Biochemist: The target is a ribbon-helix-helix CopG family protein from Phyllobacteriaceae.

Target sequence: MANEMSEKKRHHTERFRGRLVERWTNAKSGYVGFLTGQGYSSVEIEKIMADGTSAPTVRGLWRRWGLPLSELRGDRRNPVTIQLTYSQRAKLVRLAEKRGLTRQEYLRRIAVCAIADDMYEAVTDGEFDE

Starting minibinder sequence: MTLEEILELINKLRKRADEALEKGLLSESSYKSFKLSHYIFSRNLRQGIKEGEEEEEAEDFEIVADLIEEALEKKIEEFKEEQ

Structure prediction before any mutation:
């Protein structure tokens, strides 16, 4: 029991995802709430749960919990707004379409990678130096 | 742990998050993420207490509480490294 509980704590997503869950418990709802707080969308939560929990069910829980829109816009839903020129936006659309991506997803992938390794200097190459 | 003890644990964790934000050790966005997880978890935990849920449910609640704690500690550490 103790070893199994320790293993479950280390592999928390597998704890709920791989479990045959016939009953909707308050603890399961708490886990969905944890994922909601981490910024996962209802579709992403459906995929993480992988137990028949549907995105509409997740959204129903959100409504039942009375979550305000601003709270649903935690870390993941609190966007950073950037200003691009018209021509920059047009080019962004073409580059994203070339890869089958939305312009938002295109930028997100570039930003996440650049942030992860602190690539500012490498990417900008002094263009914005003063 | 009993459900009541888990509630006490998560409330202490809320205080740690409040202090971390006040001391500049936690970003505002991470704090909002934690508050959302804390609110929803607490709501469901109180419902479980009201319904008299058994020891097996307490184990599942404890796992989620540990996840919330781990997520908060990770965000504090990440913010510290960014300073």
């Amino acid at each position: 029991m103790a070893n199994e509980m320790s293993e479950k704590k280390r592999h928390h997503t597998e704890r709920f995802r791989g479990r045959l869950v016939e009953r909707w418990t308050n603890a399961k709802s708490g886990y969905v709430g944890f994922l909601t707080g981490q910024g996962y969308s209802s579709v992403e939560i459906e995929k993480i749960m992988a137990d028949g929990t549907s995105a509409p069910t997740v959204r129903g829980l959100w409504r039942r919990w009375g979550l305000p829109l601003s709270e649903l816009r935690g870390d993941r839903r609190n966007p950073v707004t950037i200003q691009l020129t018209y021509s920059q936006r047009a080019k962004l659309v073409r580059l994203a379409e070339k890869r089958g991506l939305t312009r938002q997803e295109y930028l997100r992938r570039i930003a996440v990678c650049a942030i992860a390794d602190d690539m500012y200097e490498a990417v900008t190459d002094g263009e914005f130096d003063e | 742990m009993t459900l009541e003890e888990i509630l006490e644990l998560i409330n202490k964790l809320r205080k740690r998050a409040d202090e971390a934000l006040e001391k500049g050790l936690l970003s505002e966005s991470s704090y909002k993420s934690f508050k959302l997880s804390h609110y929803i978890f607490s709501r469901n935990l109180r419902q479980g207490i009201k319904e008299g849920e058994e020891e097996e449910e307490a184990e599942d609640f404890e796992i989620v509480a540990d996840l919330i704690e781990e997520a908060l500690e990770k965000k504090i550490e990440e913010f510290k490294e960014e300073q």

Structural biologist: All the structures and changes in binding here are computed, not measured.

Biochemist: In the first round, does S37A/N44K help or harm binding?

Structural biologist: It harms predicted binding severely. In the binder's second helix, S37 hydrogen-bonds to the backbone of target F34, and N44 rests against target N26, S29 and G30. Alanine removes the hydroxyl, lysine brings a long, charged side chain, and the binder can no longer be placed reliably on the target. Either substitution could be responsible. The starting design remains the current lead.

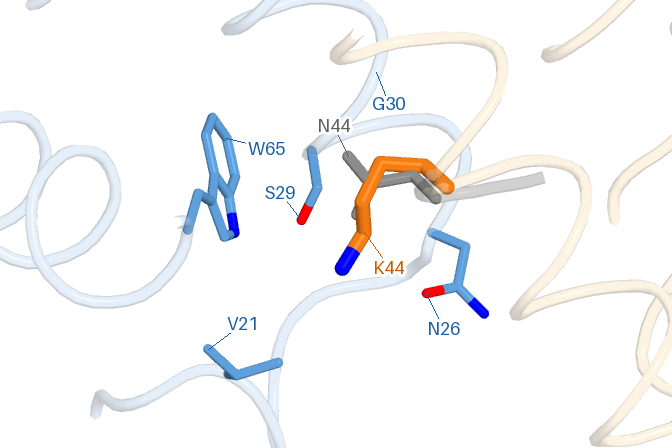
Binder N44K near target N26, S29, G30 and W65, with the old side chain gray, the new one orange and target residues blue. These views use one predicted model apiece and draw its polar contacts as dashes; the description keeps to bonds found in a majority of the models.

Biochemist: What's the binding verdict on I40M/K75N?

Structural biologist: Indifferent: no real predicted change, so neither is kept. Binder I40, in helix 2, touches target G33, T36, W65 and L67. Methionine is also nonpolar and keeps all of these but T36, which may make it an adequate stand-in. Binder position 75, in helix 3, has no consistent contact with the target as lysine or asparagine.

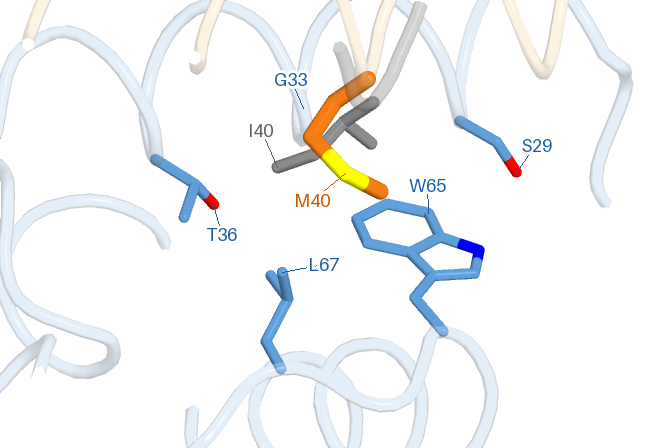
Binder I40M beside target G33, T36, W65 and L67.

Biochemist: Compared with the current lead, does N44F/R46I improve binding?

Structural biologist: Yes, predicted binding improves, and this becomes the current lead. Binder F44 keeps the asparagine's contacts with target N26, S29 and G30 and also reaches W65, a good partner for an aromatic ring. Nearby, binder R43 gains a hydrogen bond to the backbone of that tryptophan. Binder position 46 makes no lasting contact before or after, so the phenylalanine is the likelier contributor, though the pair doesn't isolate it.

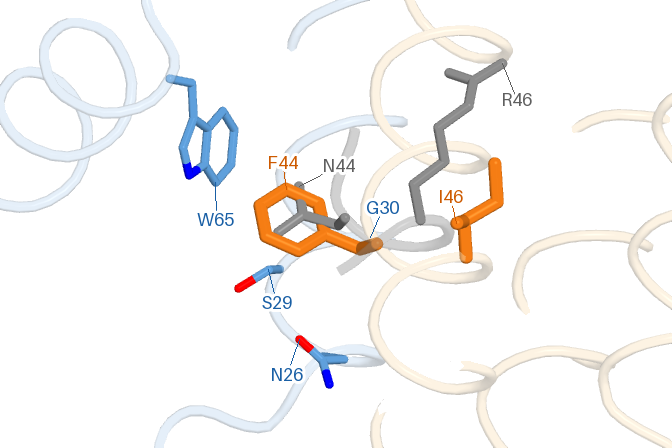
Binder N44F/R46I with target N26, S29, G30 and W65.

Biochemist: How does S37A/F44L alter the interaction?

Structural biologist: The predicted interaction is greatly diminished, and the pair is dropped. In the current lead, binder S37 hydrogen-bonds to target Q38 and the backbone of target F34, while binder F44 spans target N26, S29, G30 and W65. With the hydroxyl and the ring both gone, no dependable bound arrangement emerges. Both pairs containing S37A end this way, which casts suspicion on the alanine.

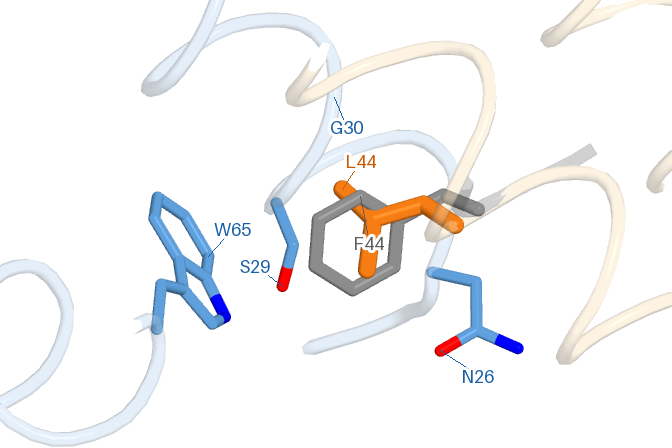
Binder F44L, from S37A/F44L, with target N26, S29, G30 and W65.

Biochemist: Any binding benefit from F44W/F61T?

Structural biologist: None. It's a large predicted liability. Binder W44 still meets target S29, G30 and W65 but loses N26. In helix 3, binder F61 lies against target N26 and A27, whereas the small threonine only grazes A27. The binder shifts, and its I40 parts from target T36 and W65. Extra bulk at one site, lost bulk at the other, or both could be the cause.

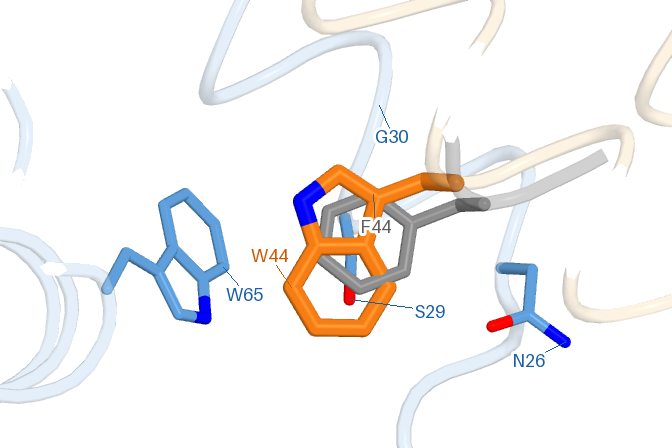
Binder F44W among target N26, S29, G30 and W65.

Biochemist: Tell me plainly whether S37T helps or harms.

Structural biologist: It harms predicted binding. Threonine still touches target F34 and hydrogen-bonds to target Q38, but the serine's bond to the F34 backbone disappears, as does binder A71's contact with that residue. The added methyl group may keep the hydroxyl from lining up with the backbone. Serine stays.

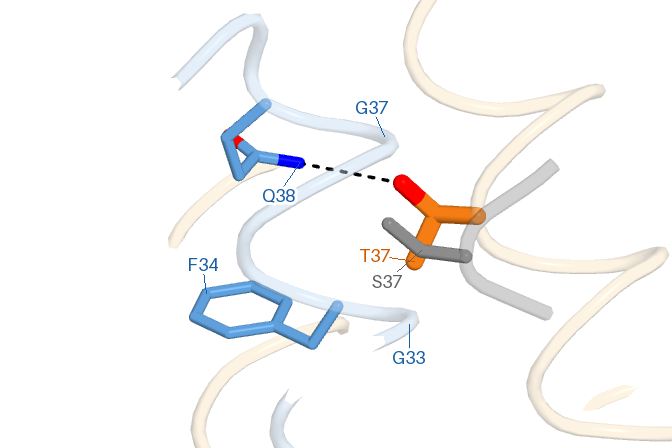
Binder S37T next to target G33, F34, G37 and Q38.

Biochemist: What's the verdict on F41L?

Structural biologist: Unfavorable: weaker predicted binding, so the phenylalanine is retained. Binder F41, in helix 2, lies over target G30, which leucine hardly reaches, and binder F44 loses that glycine too. Glycine has no side chain to meet a partner halfway, so it may take a large ring to fill the space.

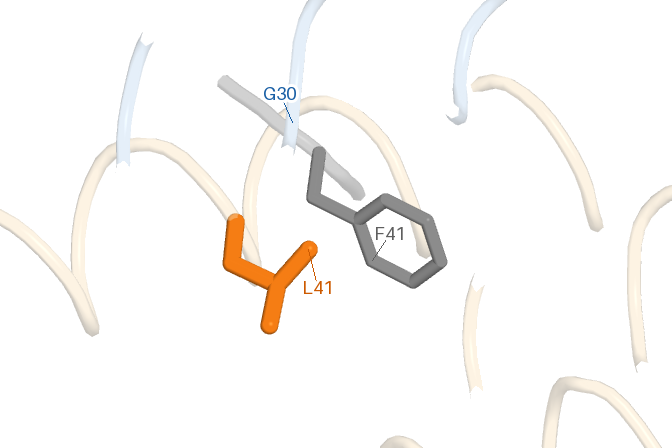
Binder F41L opposite target G30.

Biochemist: Does the E51I/F61W version bind better than the current lead?

Structural biologist: No, predicted binding declines. Binder E51, at the end of helix 2, hydrogen-bonds to target N26, which an isoleucine side chain cannot do. Binder W61 keeps the phenylalanine's contacts with target N26 and A27, but the binder settles differently, and its I40 and R43 no longer rest against target W65. I can't separate the lost bond from the larger ring, and neither substitution is kept.

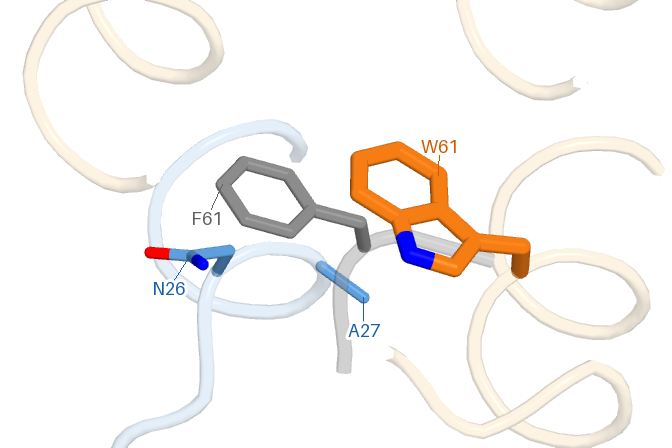
Binder F61W by target N26 and A27, with the old binder overlaid on the new pose.

Biochemist: How does F44L alone alter the interaction?

Structural biologist: The modelled interaction is diminished, so binder F44 stays. Leucine holds on to target S29 and W65 but gives up N26 and G30, and binder S37 loses its hydrogen bonds to target F34 and Q38. The flat ring seems to cover this surface better than a branched chain. The damage is less than with S37A/F44L, which suggests that the alanine adds harm of its own.

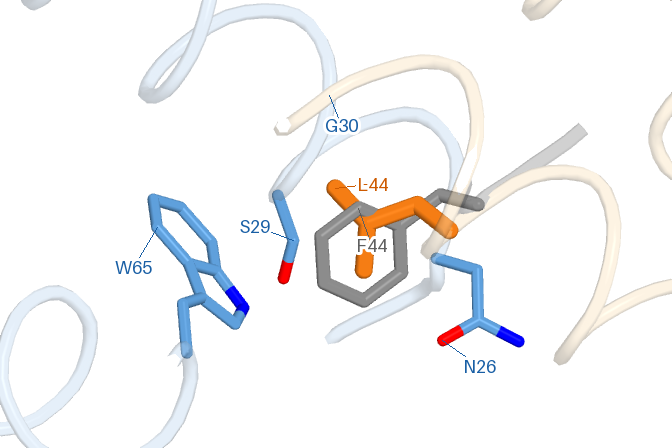
Binder F44L against target N26, S29, G30 and W65.

Biochemist: Any benefit from I63F?

Structural biologist: No predicted benefit, no harm. Binder I63, in helix 3, touches target R15, and phenylalanine extends that to target H12 and F16. The contacts don't explain why the wider reach brings no gain. The current lead stands.

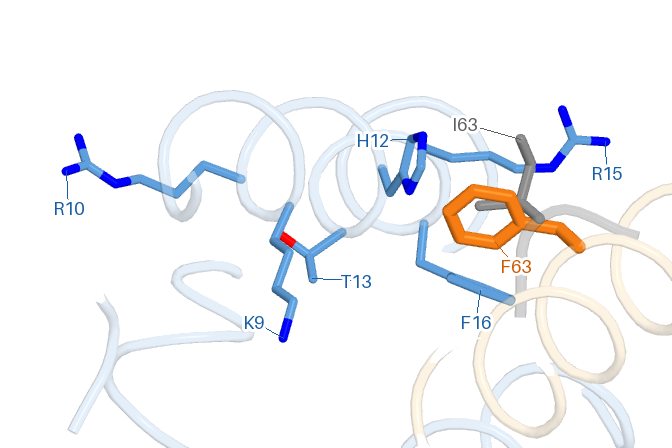
Binder I63F near target H12, R15 and F16.

Biochemist: Does S33G help or harm?

Structural biologist: It helps predicted binding and joins the current lead. Binder S33, in helix 2, hydrogen-bonds to the backbone of target G37, whereas glycine only brushes that residue. Binder L36 regains contact with target T36, while binder F44 loses target G30. Giving up a hydrogen bond and putting glycine in a helix are usually costs. Perhaps removing the side chain lets the helix sit more comfortably, but the contacts don't settle it.

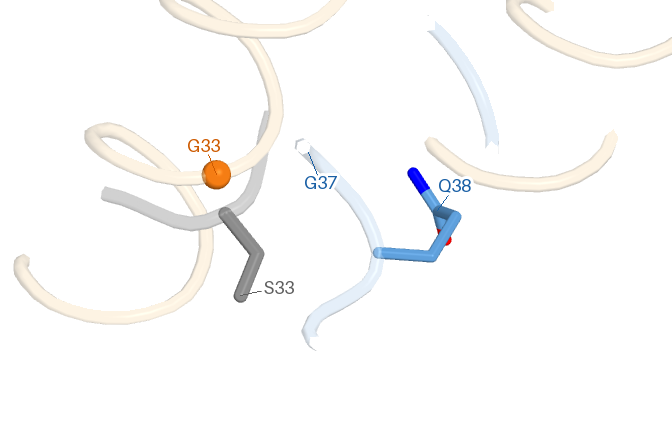
Binder S33G beside target G37 and Q38.

Biochemist: What's the binding verdict on L36I?

Structural biologist: Indifferent: no real change is predicted, and leucine stays. Binder L36, in helix 2, leans on target T36 and G37. Isoleucine keeps both and adds target L67. The two side chains are alike in size and hydrophobicity, and this site appears to tolerate either branching pattern.

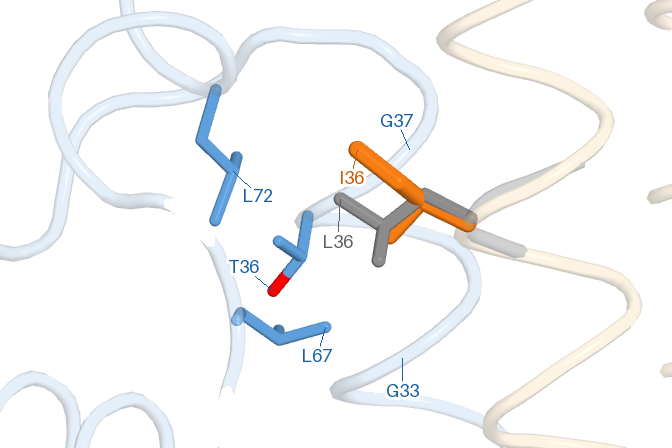
Binder L36I with target T36, G37 and L67, the old binder superimposed on the new pose.

Biochemist: Does I63Q improve on the current lead?

Structural biologist: No, predicted binding is on a par, so it isn't adopted. Glutamine trades the isoleucine's contact with target R15 for one with target F16 and a hydrogen bond to the backbone of target H12. Aliphatic, aromatic and polar residues all fare similarly here, suggesting a permissive position.

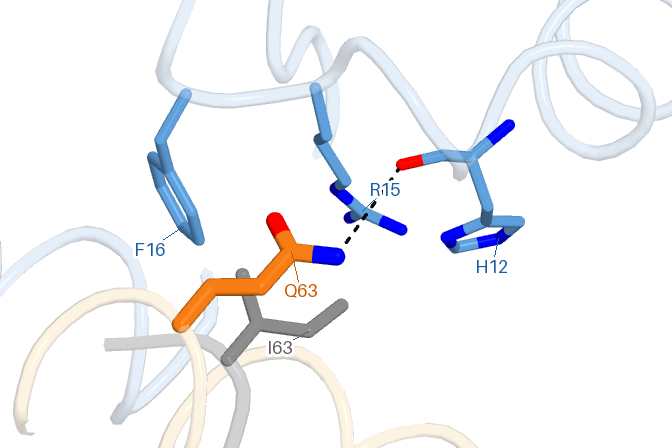
Binder I63Q alongside target H12, R15 and F16.

Biochemist: How does the I40T substitution alter the interaction?

Structural biologist: The predicted interaction is diminished, and threonine is set aside. Binder I40 sits against target G33, W65 and L67. Threonine keeps the first two but loses L67, and binder F41 comes away from target G30. A hydroxyl is probably a poor match for this nonpolar patch, where it would shed water without gaining a hydrogen bond to the target.

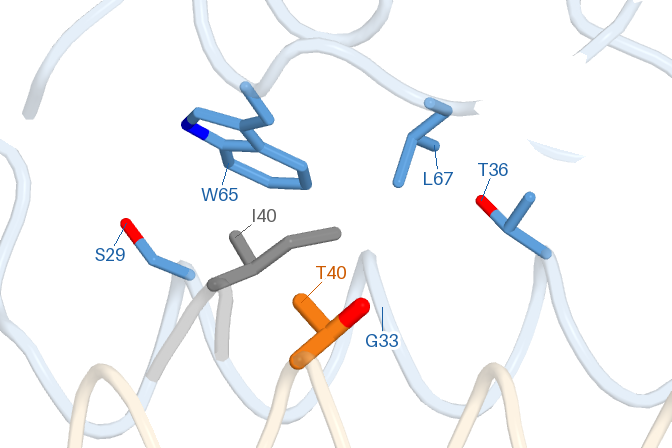
Binder I40T facing target G33, W65 and L67.

Biochemist: Any binding benefit from F61L/E70Y?

Structural biologist: None. It's a major predicted liability, and both are discarded. Binder L61 still touches target N26 and A27. Farther along helix 3, binder E70 has no regular partner on the target, while tyrosine reaches target M5 and K9. Yet binder F41, R43 and E53 lose their packing against target G30, W65 and N26, respectively. The new contacts may come at the expense of the central fit, but neither substitution can be blamed alone.

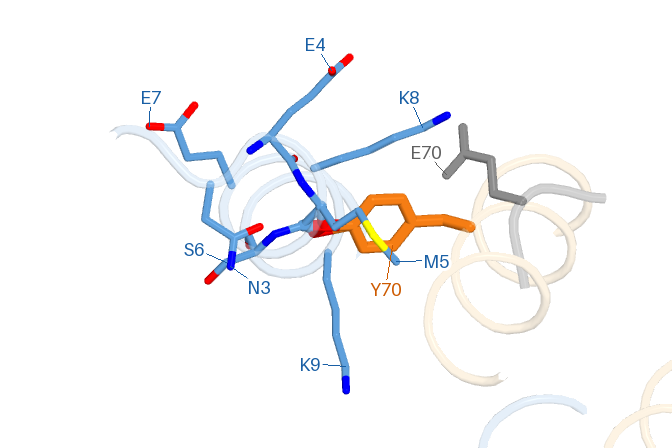
Binder E70Y near the target stretch from N3 to K9.

Biochemist: Plainly, does I40V help or harm?

Structural biologist: It helps predicted binding and is carried into the current lead. Valine preserves the isoleucine's contacts with target G33, W65 and L67. Binder L36 and Y39 now reach target L67, and binder S37 gains a hydrogen bond to the backbone of target G33, although binder F41 loses target G30. A shorter side chain may let its neighbors draw closer. Since similarly sized threonine does worse and longer methionine brings no gain in its pair, being both small and nonpolar seems to matter.

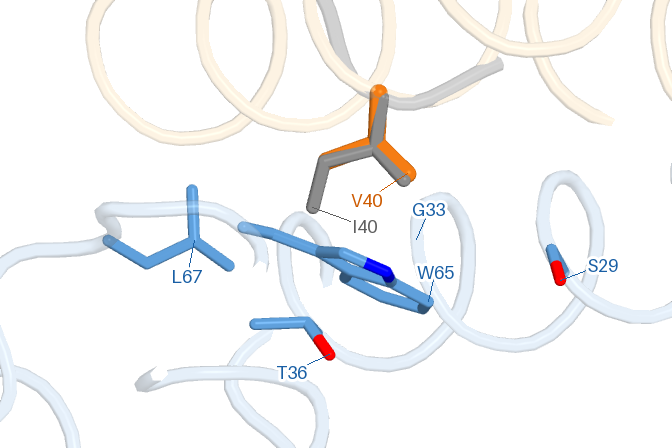
Binder I40V among target G33, T36, W65 and L67.

Biochemist: What's the verdict on Q47E?

Structural biologist: Indifferent: computed binding is about the same, so glutamine stays. Binder position 47, in helix 2, touches target N26 either way. The side chains have nearly the same shape, and the added charge finds no salt bridge, which may explain the lack of effect.

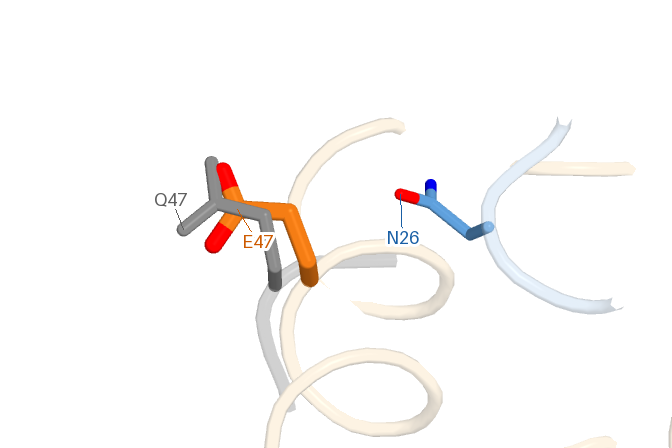
Binder Q47E next to target N26.

Biochemist: Does the binder's F34Q substitution improve on the current lead?

Structural biologist: No, predicted binding is on a par, and it isn't kept. Binder F34, in helix 2, has no persistent target contact, and glutamine only skims target Q38. Binder S37 loses its bond to the backbone of target G33 at no evident cost, so that bond alone is unlikely to explain the gain from I40V.

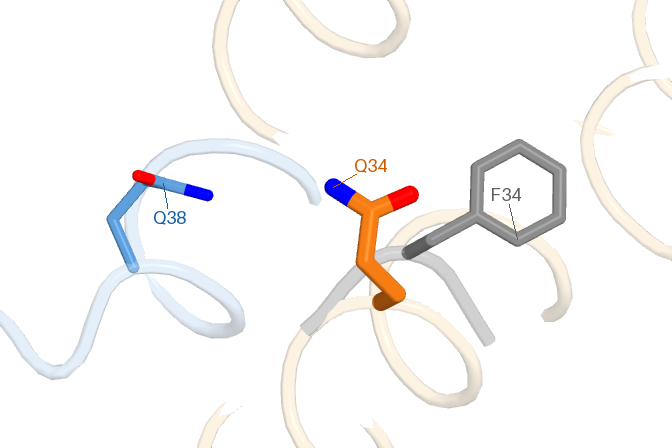
Binder F34Q near target Q38.

Biochemist: Which design comes out best overall?

Structural biologist: The one carrying S33G/I40V/N44F/R46I. It is predicted to bind far better than the start, with a confidently modelled interface.

Final sequence: MTLEEILELINKLRKRADEALEKGLLSESSYKGFKLSHYVFSRFLIQGIKEGEEEEEAEDFEIVADLIEEALEKKIEEFKEEQ

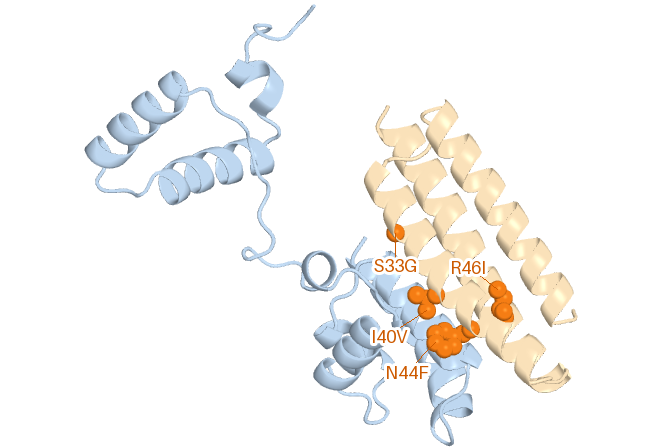
The whole final complex, with the target pale blue, the binder pale orange and side chains that differ from the start as orange spheres.

Biochemist: So what does this target want from a binder?

Structural biologist: The predictions favor a helix 2 that fits closely over the target's glycine-rich surface at G30, G33 and G37 and against its W65 and L67. On the binder, that means glycine at 33, serine at 37 to bond with the target backbone, a small nonpolar valine at 40, and phenylalanine rather than leucine at 41 and 44. Leucine or isoleucine serves at 36.

Around that core, binder R43 bonds to the backbone of target W65, and binder E51 and E53 bond to target N26. In helix 3, binder D60 forms salt bridges with target R15 and R19, while binder V64, L67, I68 and A71 together cover target F16, Y31 and F34. None of these binder positions is tested alone. Binder F61 looks worth keeping, though its replacements all come paired with another substitution, and binder positions 34, 47 and 63 tolerate the changes tried.

The predictions disfavor removing or crowding the binder's hydroxyl at 37, putting a polar group at 40, and shrinking the rings at 41 and 44. They reward a close central fit more than extra reach at the edges.